# Substitutions in a minibinder against a MOSC domain-containing protein

The target is a MOSC domain-containing protein from Poales, or possibly one domain of it.

Target sequence: MFADAFPILIASQGSLDALNKILKEPVQMNRFRANIIVDGCHPYSEDLWKTVKINLLTFIGVRLRDCCKVPNVDQENATPGIEPNETLRTFRFGEVLRPSHKNKRQVFFGQNLVCKESLSANGKERIIKVGDPVYVLHSFSSPDEAPA

Starting binder sequence: SLLDEMNREIDFIVEAVRERIKEEFPDISDKDLNKFLDKLRYKMRLGSSGSGSDVVAGSLSLLSWENDDDNVVVRIRHNGRPFTMVFPRVTIQ

Co-folded model of the target and the binder:
Amino acid sequence: MFADAFPILIASQGSLDALNKILKEPVQMNRFRANIIVDGCHPYSEDLWKTVKINLLTFIGVRLRDCCKVPNVDQENATPGIEPNETLRTFRFGEVLRPSHKNKRQVFFGQNLVCKESLSANGKERIIKVGDPVYVLHSFSSPDEAPA
Amino acid sequence: SLLDEMNREIDFIVEAVRERIKEEFPDISDKDLNKFLDKLRYKMRLGSSGSGSDVVAGSLSLLSWENDDDNVVVRIRHNGRPFTMVFPRVTIQ
Repeated sequence: MFADAFPILIASQGSLDALNKILKEPVQMNRFRANIIVDGCHPYSEDLWKTVKINLLTFIGVRLRDCCKVPNVDQENATPGIEPNETLRTFRFGEVLRPSHKNKRQVFFGQNLVCKESLSANGKERIIKVGDPVYVLHSFSSPDEAPA
Repeated sequence: SLLDEMNREIDFIVEAVRERIKEEFPDISDKDLNKFLDKLRYKMRLGSSGSGSDVVAGSLSLLSWENDDDNVVVRIRHNGRPFTMVFPRVTIQ
């Protein structure tokens, strides 16, 4: 059981790029505070990642990341705003992505993972390096199946 | 070594295939599944793609497999029903 494991947020560059194509003012990934950033997949592929292998470590998708208002805060001057959430609401909205779920007002960007081998998710060490391959070994069938 | 890394990847994929087949076709005996997976592993270690007409164990047969930069894809048939498994690969930034 992973009751005391700390979730790690994974997000893809493809997802950010797709969002930035429709935002009036592009944002950086640090707005979402992703711990792991991957490239080489279609936008929002990470919504479906159930089991992922990175090096010798196994990660389990445990919750689609619902966005709070923190991504709307300008990281340079702490000015609050309405973007990217207002744009994300047009196509990353719970009513669209997870139609069978009661919580239809959530907005999603990224997937929370838990490391199966870790005794603590707060291990503090980076064991994953730029350029490391990531193997998607099992996927959910749709965002409706992913935990949230 | 590079060969050791490649074989380790193949082992990860074969174990993932085991899980996917057991989930999709729970009627398959462990004996037939193990025999099939041993043959699959051997084929994948010899090359990056192929047809699987000679990989058969019980009601399981390999249709094809491909290991390229973006995906590992394994296609099987069980009791006339085809089943495709796709294992994408992406890169840490």

All structures and binding effects here are model predictions, so experiments might show something different.

## 1. R20N and Q93E

In the starting binder, the initial reference, Arg20 in helix 1 lies against target His138, and the terminal Gln93 meets target Gln13, Ile37 and Asp39. Predicted binding is essentially unchanged, and the substitutions are not kept. Asn20 only grazes the target. Glu93 sits near the like charge of Asp39 but retains a backbone hydrogen bond to Ile37, which may explain the tolerance.

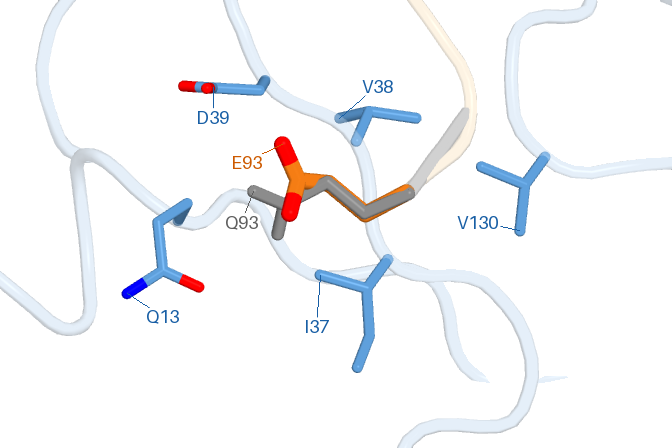
Q93E with target Gln13, Ile37, Val38, Asp39 and Val130, showing the old side chain in gray, the new in orange and target residues in blue. Dashes in these pictures mark polar contacts in a single prediction; a bond that most other predictions lack is treated as absent in the text.

## 2. R20K and T91E

Binder Arg20 contacts target His138, while Thr91 in strand 4 touches target Gly131 and pairs with the Asp39 backbone. The variant is predicted to bind worse. No reliable pose emerges, so repulsion between Glu91 and Asp39 is only a possibility.

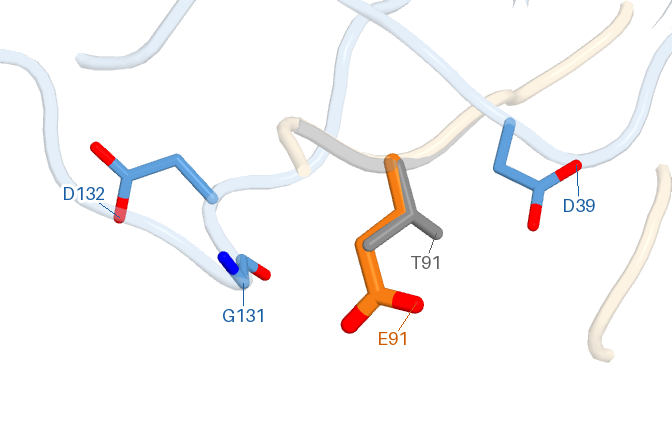
T91E with target Asp39, Gly131 and Asp132.

## 3. E9K and R89Y

Binder Glu9 in helix 1 and Arg89 in strand 4 both rest on target Tyr135. Predicted binding is far weaker. Both substitutions alter the charge around that ring, but the complex is too uncertain to reveal a cause.

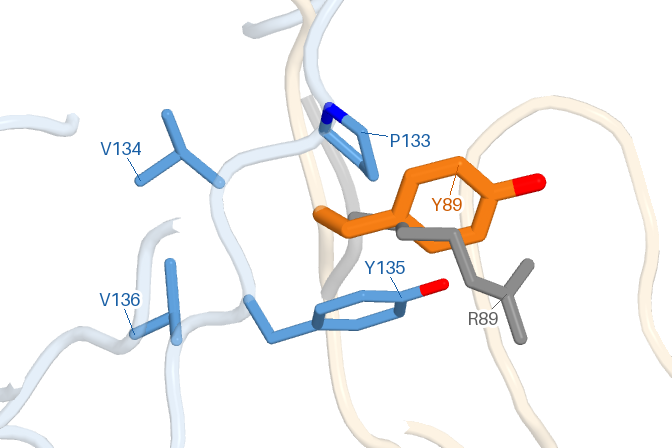
R89Y with target Pro133 through Val136.

## 4. A16I and S53D

Binder Ala16 in helix 1 touches target Leu137, whereas the binder's loop residue Ser53 has no stable target contact. This design is predicted to bind far better and becomes the reference. Ile16 spans target Tyr135 and Leu137, binder Phe12 and Ile13 also reach Tyr135, and Phe12 adds target Asn55. A larger hydrophobic side chain probably seats the helix more fully, although a contribution from Asp53, still without a stable contact, cannot be excluded.

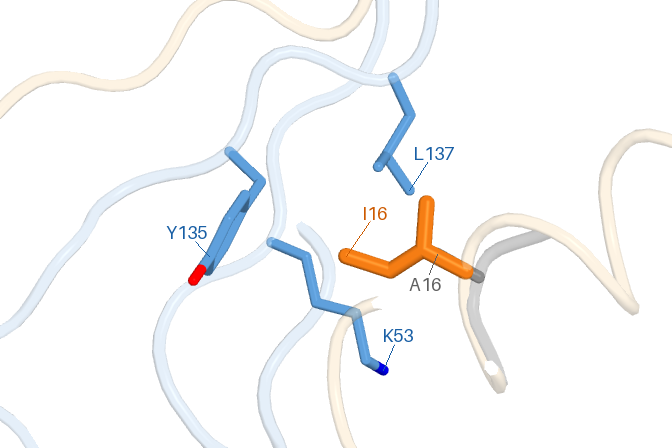
A16I with target Lys53, Tyr135 and Leu137, the old binder overlaid on the new pose.

## 5. R89F and Q93R

Binder Arg89 lies across target Pro133 and Tyr135, and binder Gln93 hydrogen-bonds to target Ile37 and Asp39. The step weakens predicted binding. Phe89 keeps only Tyr135, while Arg93 gives up Asp39 and bonds to target Gln13. Either loss could matter, as could binder Phe12 leaving target Lys53 and Tyr135.

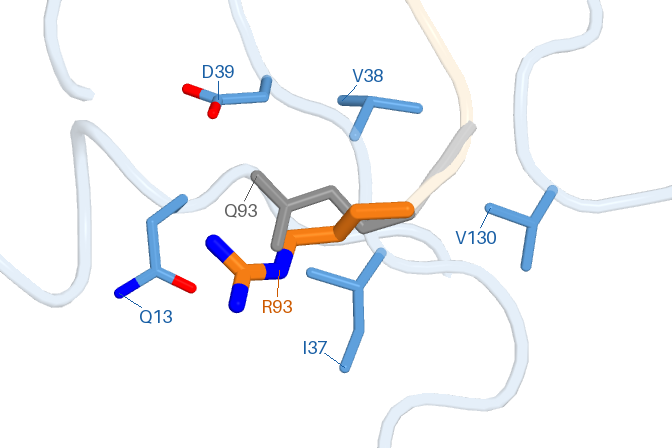
Q93R with target residues including Gln13, Ile37 and Asp39.

## 6. E9N and V90F

Binder Glu9 hydrogen-bonds to target Tyr135, and binder Val90 sits among target Val38, Cys41, Trp49 and Val134. Predicted binding is weaker. Asn9 loses the bond, and Phe90 shifts its packing from Val134 to target Gly40 and Val136. The ring may be too bulky here, though its effect is not isolated.

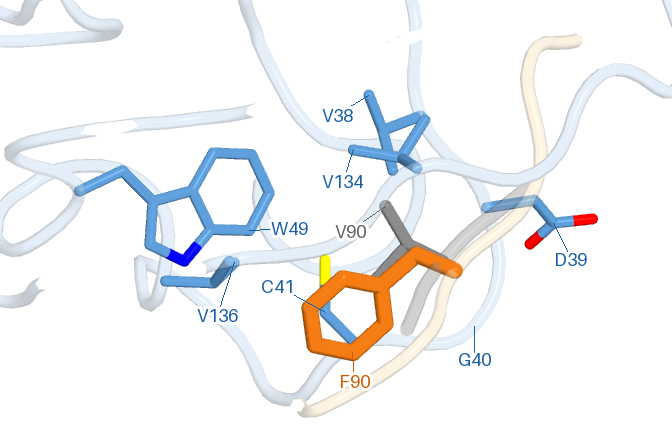
V90F with target residues including Val38, Cys41, Trp49 and Val134.

## 7. R20M and R89L

In the reference, Arg20 hydrogen-bonds to the backbone of target Leu137, and Arg89 covers target Pro133 and Tyr135. With both binder arginines replaced, the design is predicted to bind far worse. It cannot be placed confidently; the loss of charged, hydrogen-bonding groups is a plausible cause.

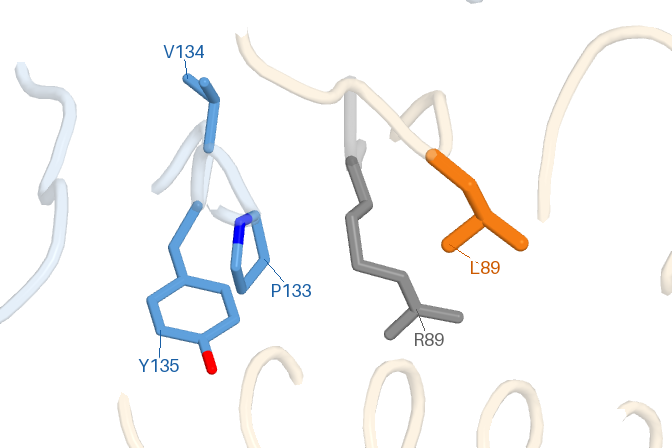
R89L with target Pro133, Val134 and Tyr135.

## 8. F12Y and I16D

On binder helix 1, Phe12 contacts target Lys53, Asn55 and Tyr135, and Ile16 contacts target Tyr135 and Leu137. Much weaker binding is predicted, with no dependable pose. A charged aspartate probably suits this hydrophobic patch poorly, though Tyr12 may contribute.

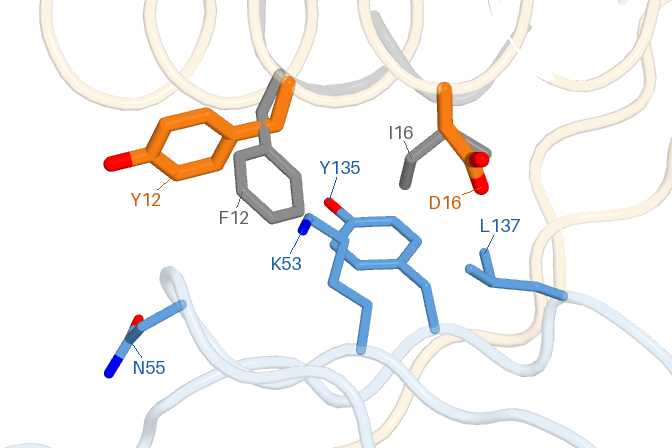
F12Y and I16D overlaid on the earlier pose, with target Lys53, Asn55, Tyr135 and Leu137.

## 9. E9D and R20L

Binder Glu9 and Arg20 hydrogen-bond to target Tyr135 and the Leu137 backbone, respectively. The result is weaker predicted binding. Asp9 preserves its bond, but the Leu20 side chain cannot, and binder Pro88 loses its backbone bond to target Val136. Looser contact at this end of the target strand may be responsible.

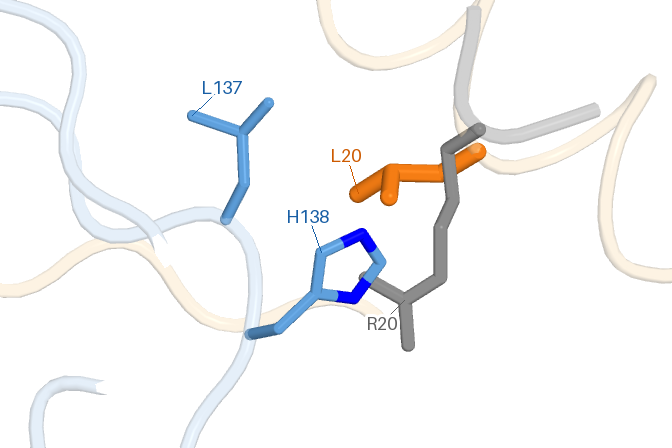
R20L with target Leu137 and His138.

## 10. R89K and I92F

On binder strand 4, Arg89 touches target Pro133 and Tyr135, while Ile92 occupies a target pocket that includes Ile54, Ile128, Val130 and Val134. Predicted binding is far weaker. Lys89 loses Pro133, and Phe92 reaches target Ile36 but leaves Ile54 and Val134. A flat ring may fit less well than a branched chain.

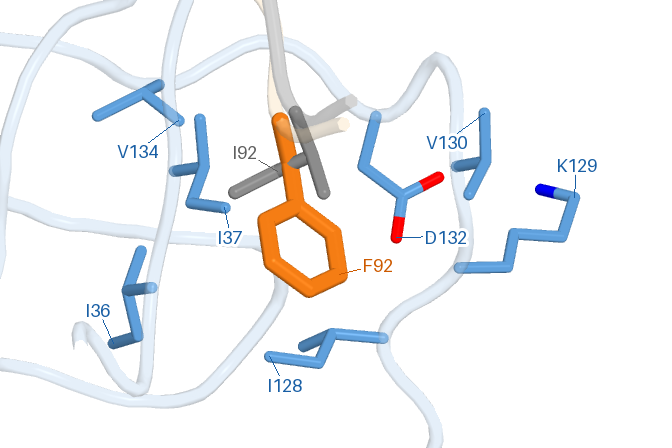
I92F with target residues including Ile36, Ile128, Val130 and Val134.

## 11. D70E and V90I

Asp70, in a binder loop, grazes target Gly40, and binder Val90 nestles against target Val38, Cys41, Trp49 and Val134. The variant is predicted to bind much worse. Glu70 has no lasting contact. Ile90 keeps the same neighbors, but binder Phe87 and Pro88 lose target Leu137 and Val136, suggesting that extra bulk lifts the adjoining strand.

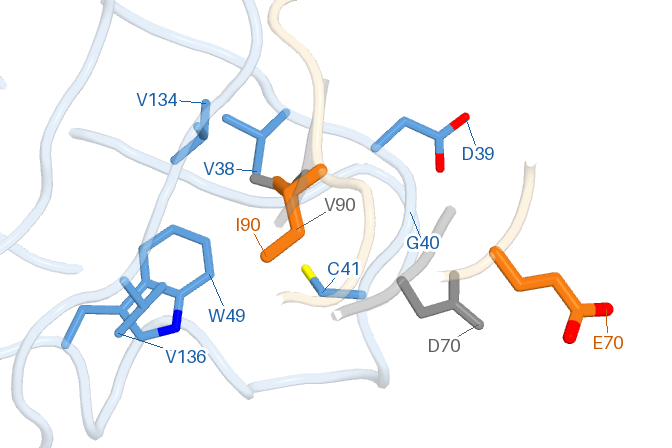
V90I and D70E with target residues including Val38, Gly40, Cys41 and Trp49.

## 12. P88K and R89M

Binder Pro88 touches target Val136 and shares a backbone hydrogen bond with it; neighboring Arg89 meets target Pro133 and Tyr135. Predicted binding is much weaker, and the pose is unresolved. Losing proline's rigidity or arginine's contacts could be the reason.

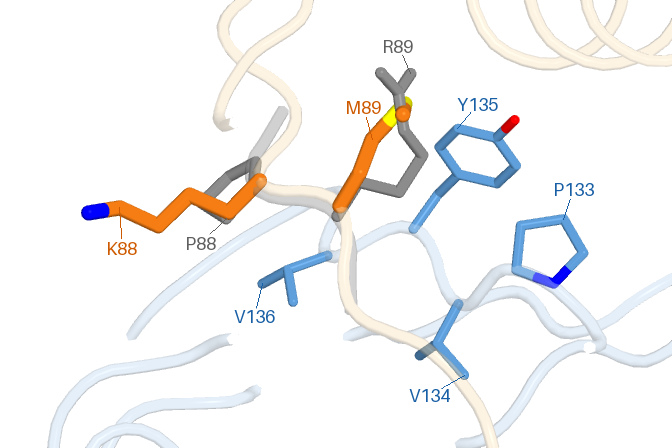
P88K and R89M with target Pro133 through Val136.

## 13. P88M and I92V

Binder Pro88 pairs with target Val136, and binder Ile92 reaches target Ile54, Val130 and Val134 within its pocket. This combination is predicted to bind far worse. Met88 retains the pairing and adds target Trp49, whereas Val92 loses those pocket contacts. An underfilled pocket is a likely cause, although proline is also removed.

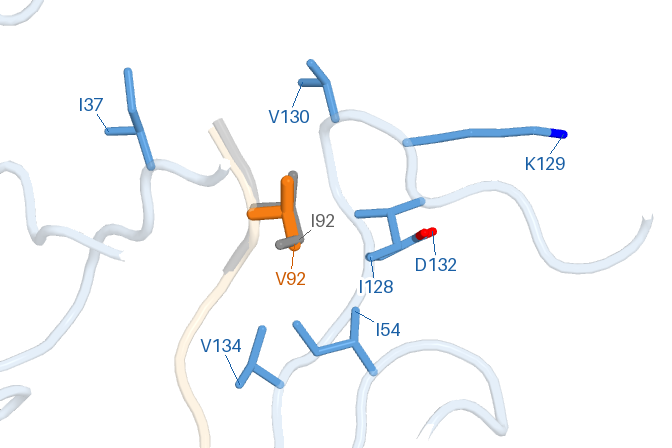
I92V with target residues including Ile54, Ile128, Val130 and Val134.

## 14. F12E and D70T

Binder Phe12 lies against target Lys53, Asn55 and Tyr135, and binder Asp70 brushes target Gly40. Predicted binding is stronger, and both substitutions enter the reference. Glu12 touches target Leu56, while Thr70 has no stable contact. Binder Ile16 now meets Lys53, binder Glu19 forms a salt bridge with it, and binder Val72 reaches Tyr135. A more acidic helix may suit Lys53, but the same bridge appears in variants predicted to bind worse and cannot alone explain the gain.

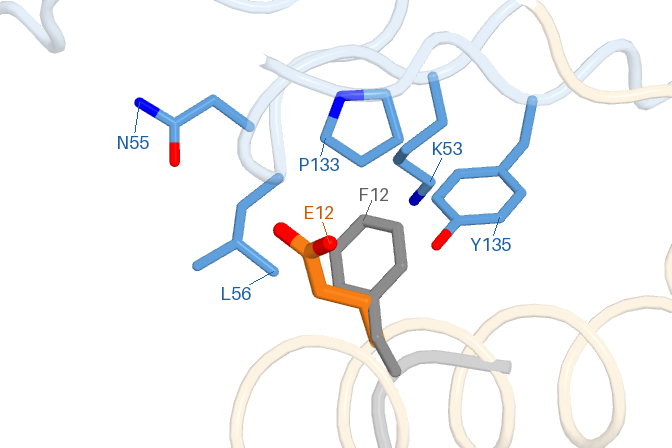
F12E with target Lys53, Asn55, Leu56, Pro133 and Tyr135.

## 15. F87Y and V90I

On binder strand 4, Phe87 rests on target Leu137, and Val90 fills the site beside target Trp49. The step gives far weaker predicted binding. Tyr87 only skims the target, and binder Pro88 separates from target Val136. The same separation in step 11 points toward Ile90, though neither step tests it alone.

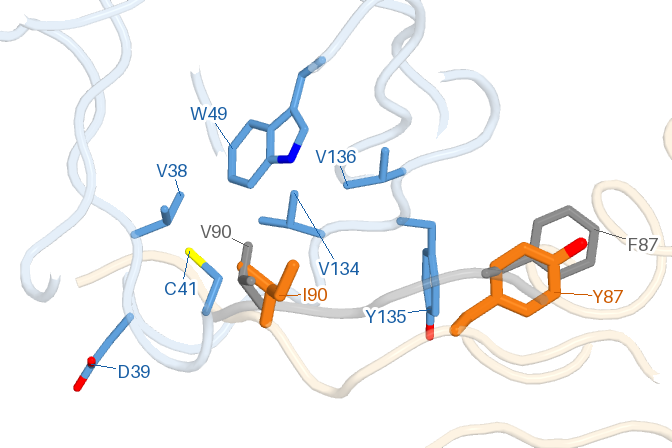
V90I and F87Y with target residues including Trp49, Val134, Tyr135 and Val136.

## 16. P88I and T91E

Binder Pro88 and Thr91 form backbone hydrogen bonds with target Val136 and Asp39, respectively. The design is predicted to bind much worse. Both bonds persist, but the pose shifts, and binder Glu12 and Val72 lose target Leu56 and Tyr135. Contacts at the substituted positions do not explain the result.

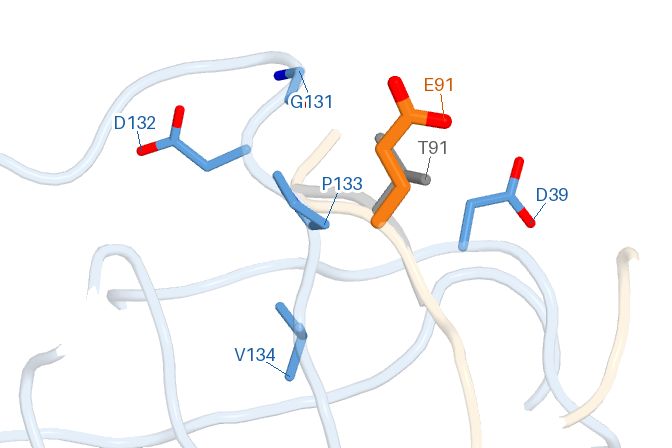
T91E with target Asp39 and Gly131 through Val134.

## 17. M44L and E66K

Neither Met44 in binder helix 2 nor Glu66 in binder strand 2 touches the target consistently. The variant is predicted to bind better and becomes the reference. Leu44 and Lys66 also lack stable target contacts, so the interface offers no explanation; an effect on the binder's fold or overall charge is possible.

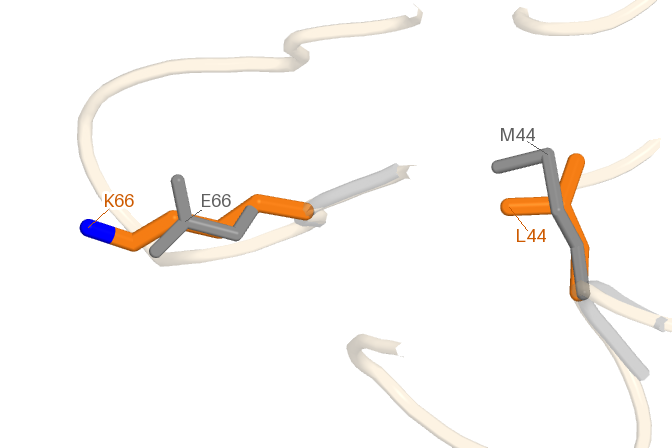
M44L and E66K, with no target residue close enough to draw.

## The best design and what the predictions favor

The best design carries F12E, A16I, M44L, S53D, E66K and D70T. It has a confidently modelled interface and is predicted to bind far better than the start.

Final binder sequence: SLLDEMNREIDEIVEIVRERIKEEFPDISDKDLNKFLDKLRYKLRLGSSGSGDDVVAGSLSLLSWKNDDTNVVVRIRHNGRPFTMVFPRVTIQ

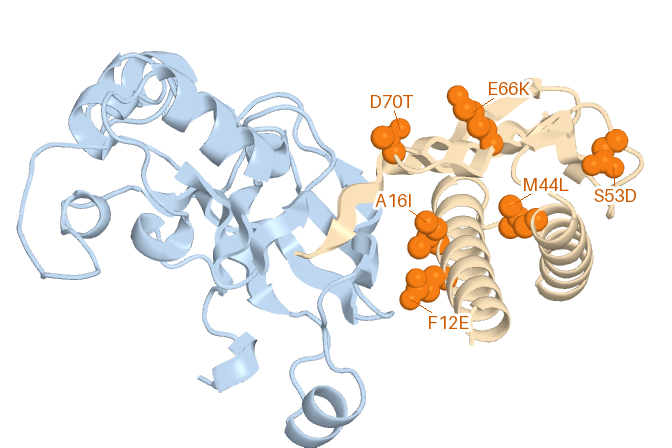
The final complex, with the target pale blue, the binder pale orange and side chains that differ from the start as orange spheres.

The predictions favor a binder whose terminal segment, Pro88 to Gln93, makes backbone hydrogen bonds with target Ile37, Asp39 and the stretch from Gly131 to Val136. Binder Val90 and Ile92 supply branched hydrophobic side chains that appear closely matched to their pockets, supported by aromatic Phe87, rigid Pro88, long, basic Arg89 and small, neutral Thr91.

On binder helix 1, they favor hydrophobic Ile13 and Ile16 over the target's Tyr135 and Leu137 patch. Around these, binder Glu19, Arg20 and Glu23 provide polar partners for target Lys53, the Leu137 backbone and His138, respectively. Binder position 12 need not be aromatic.

The predictions argue against enlarging binder Val90, resizing Ile92, replacing Pro88 or Arg89, and placing acidic residues at positions 16 or 91. Because substitutions come in pairs throughout, each single-position preference remains an inference.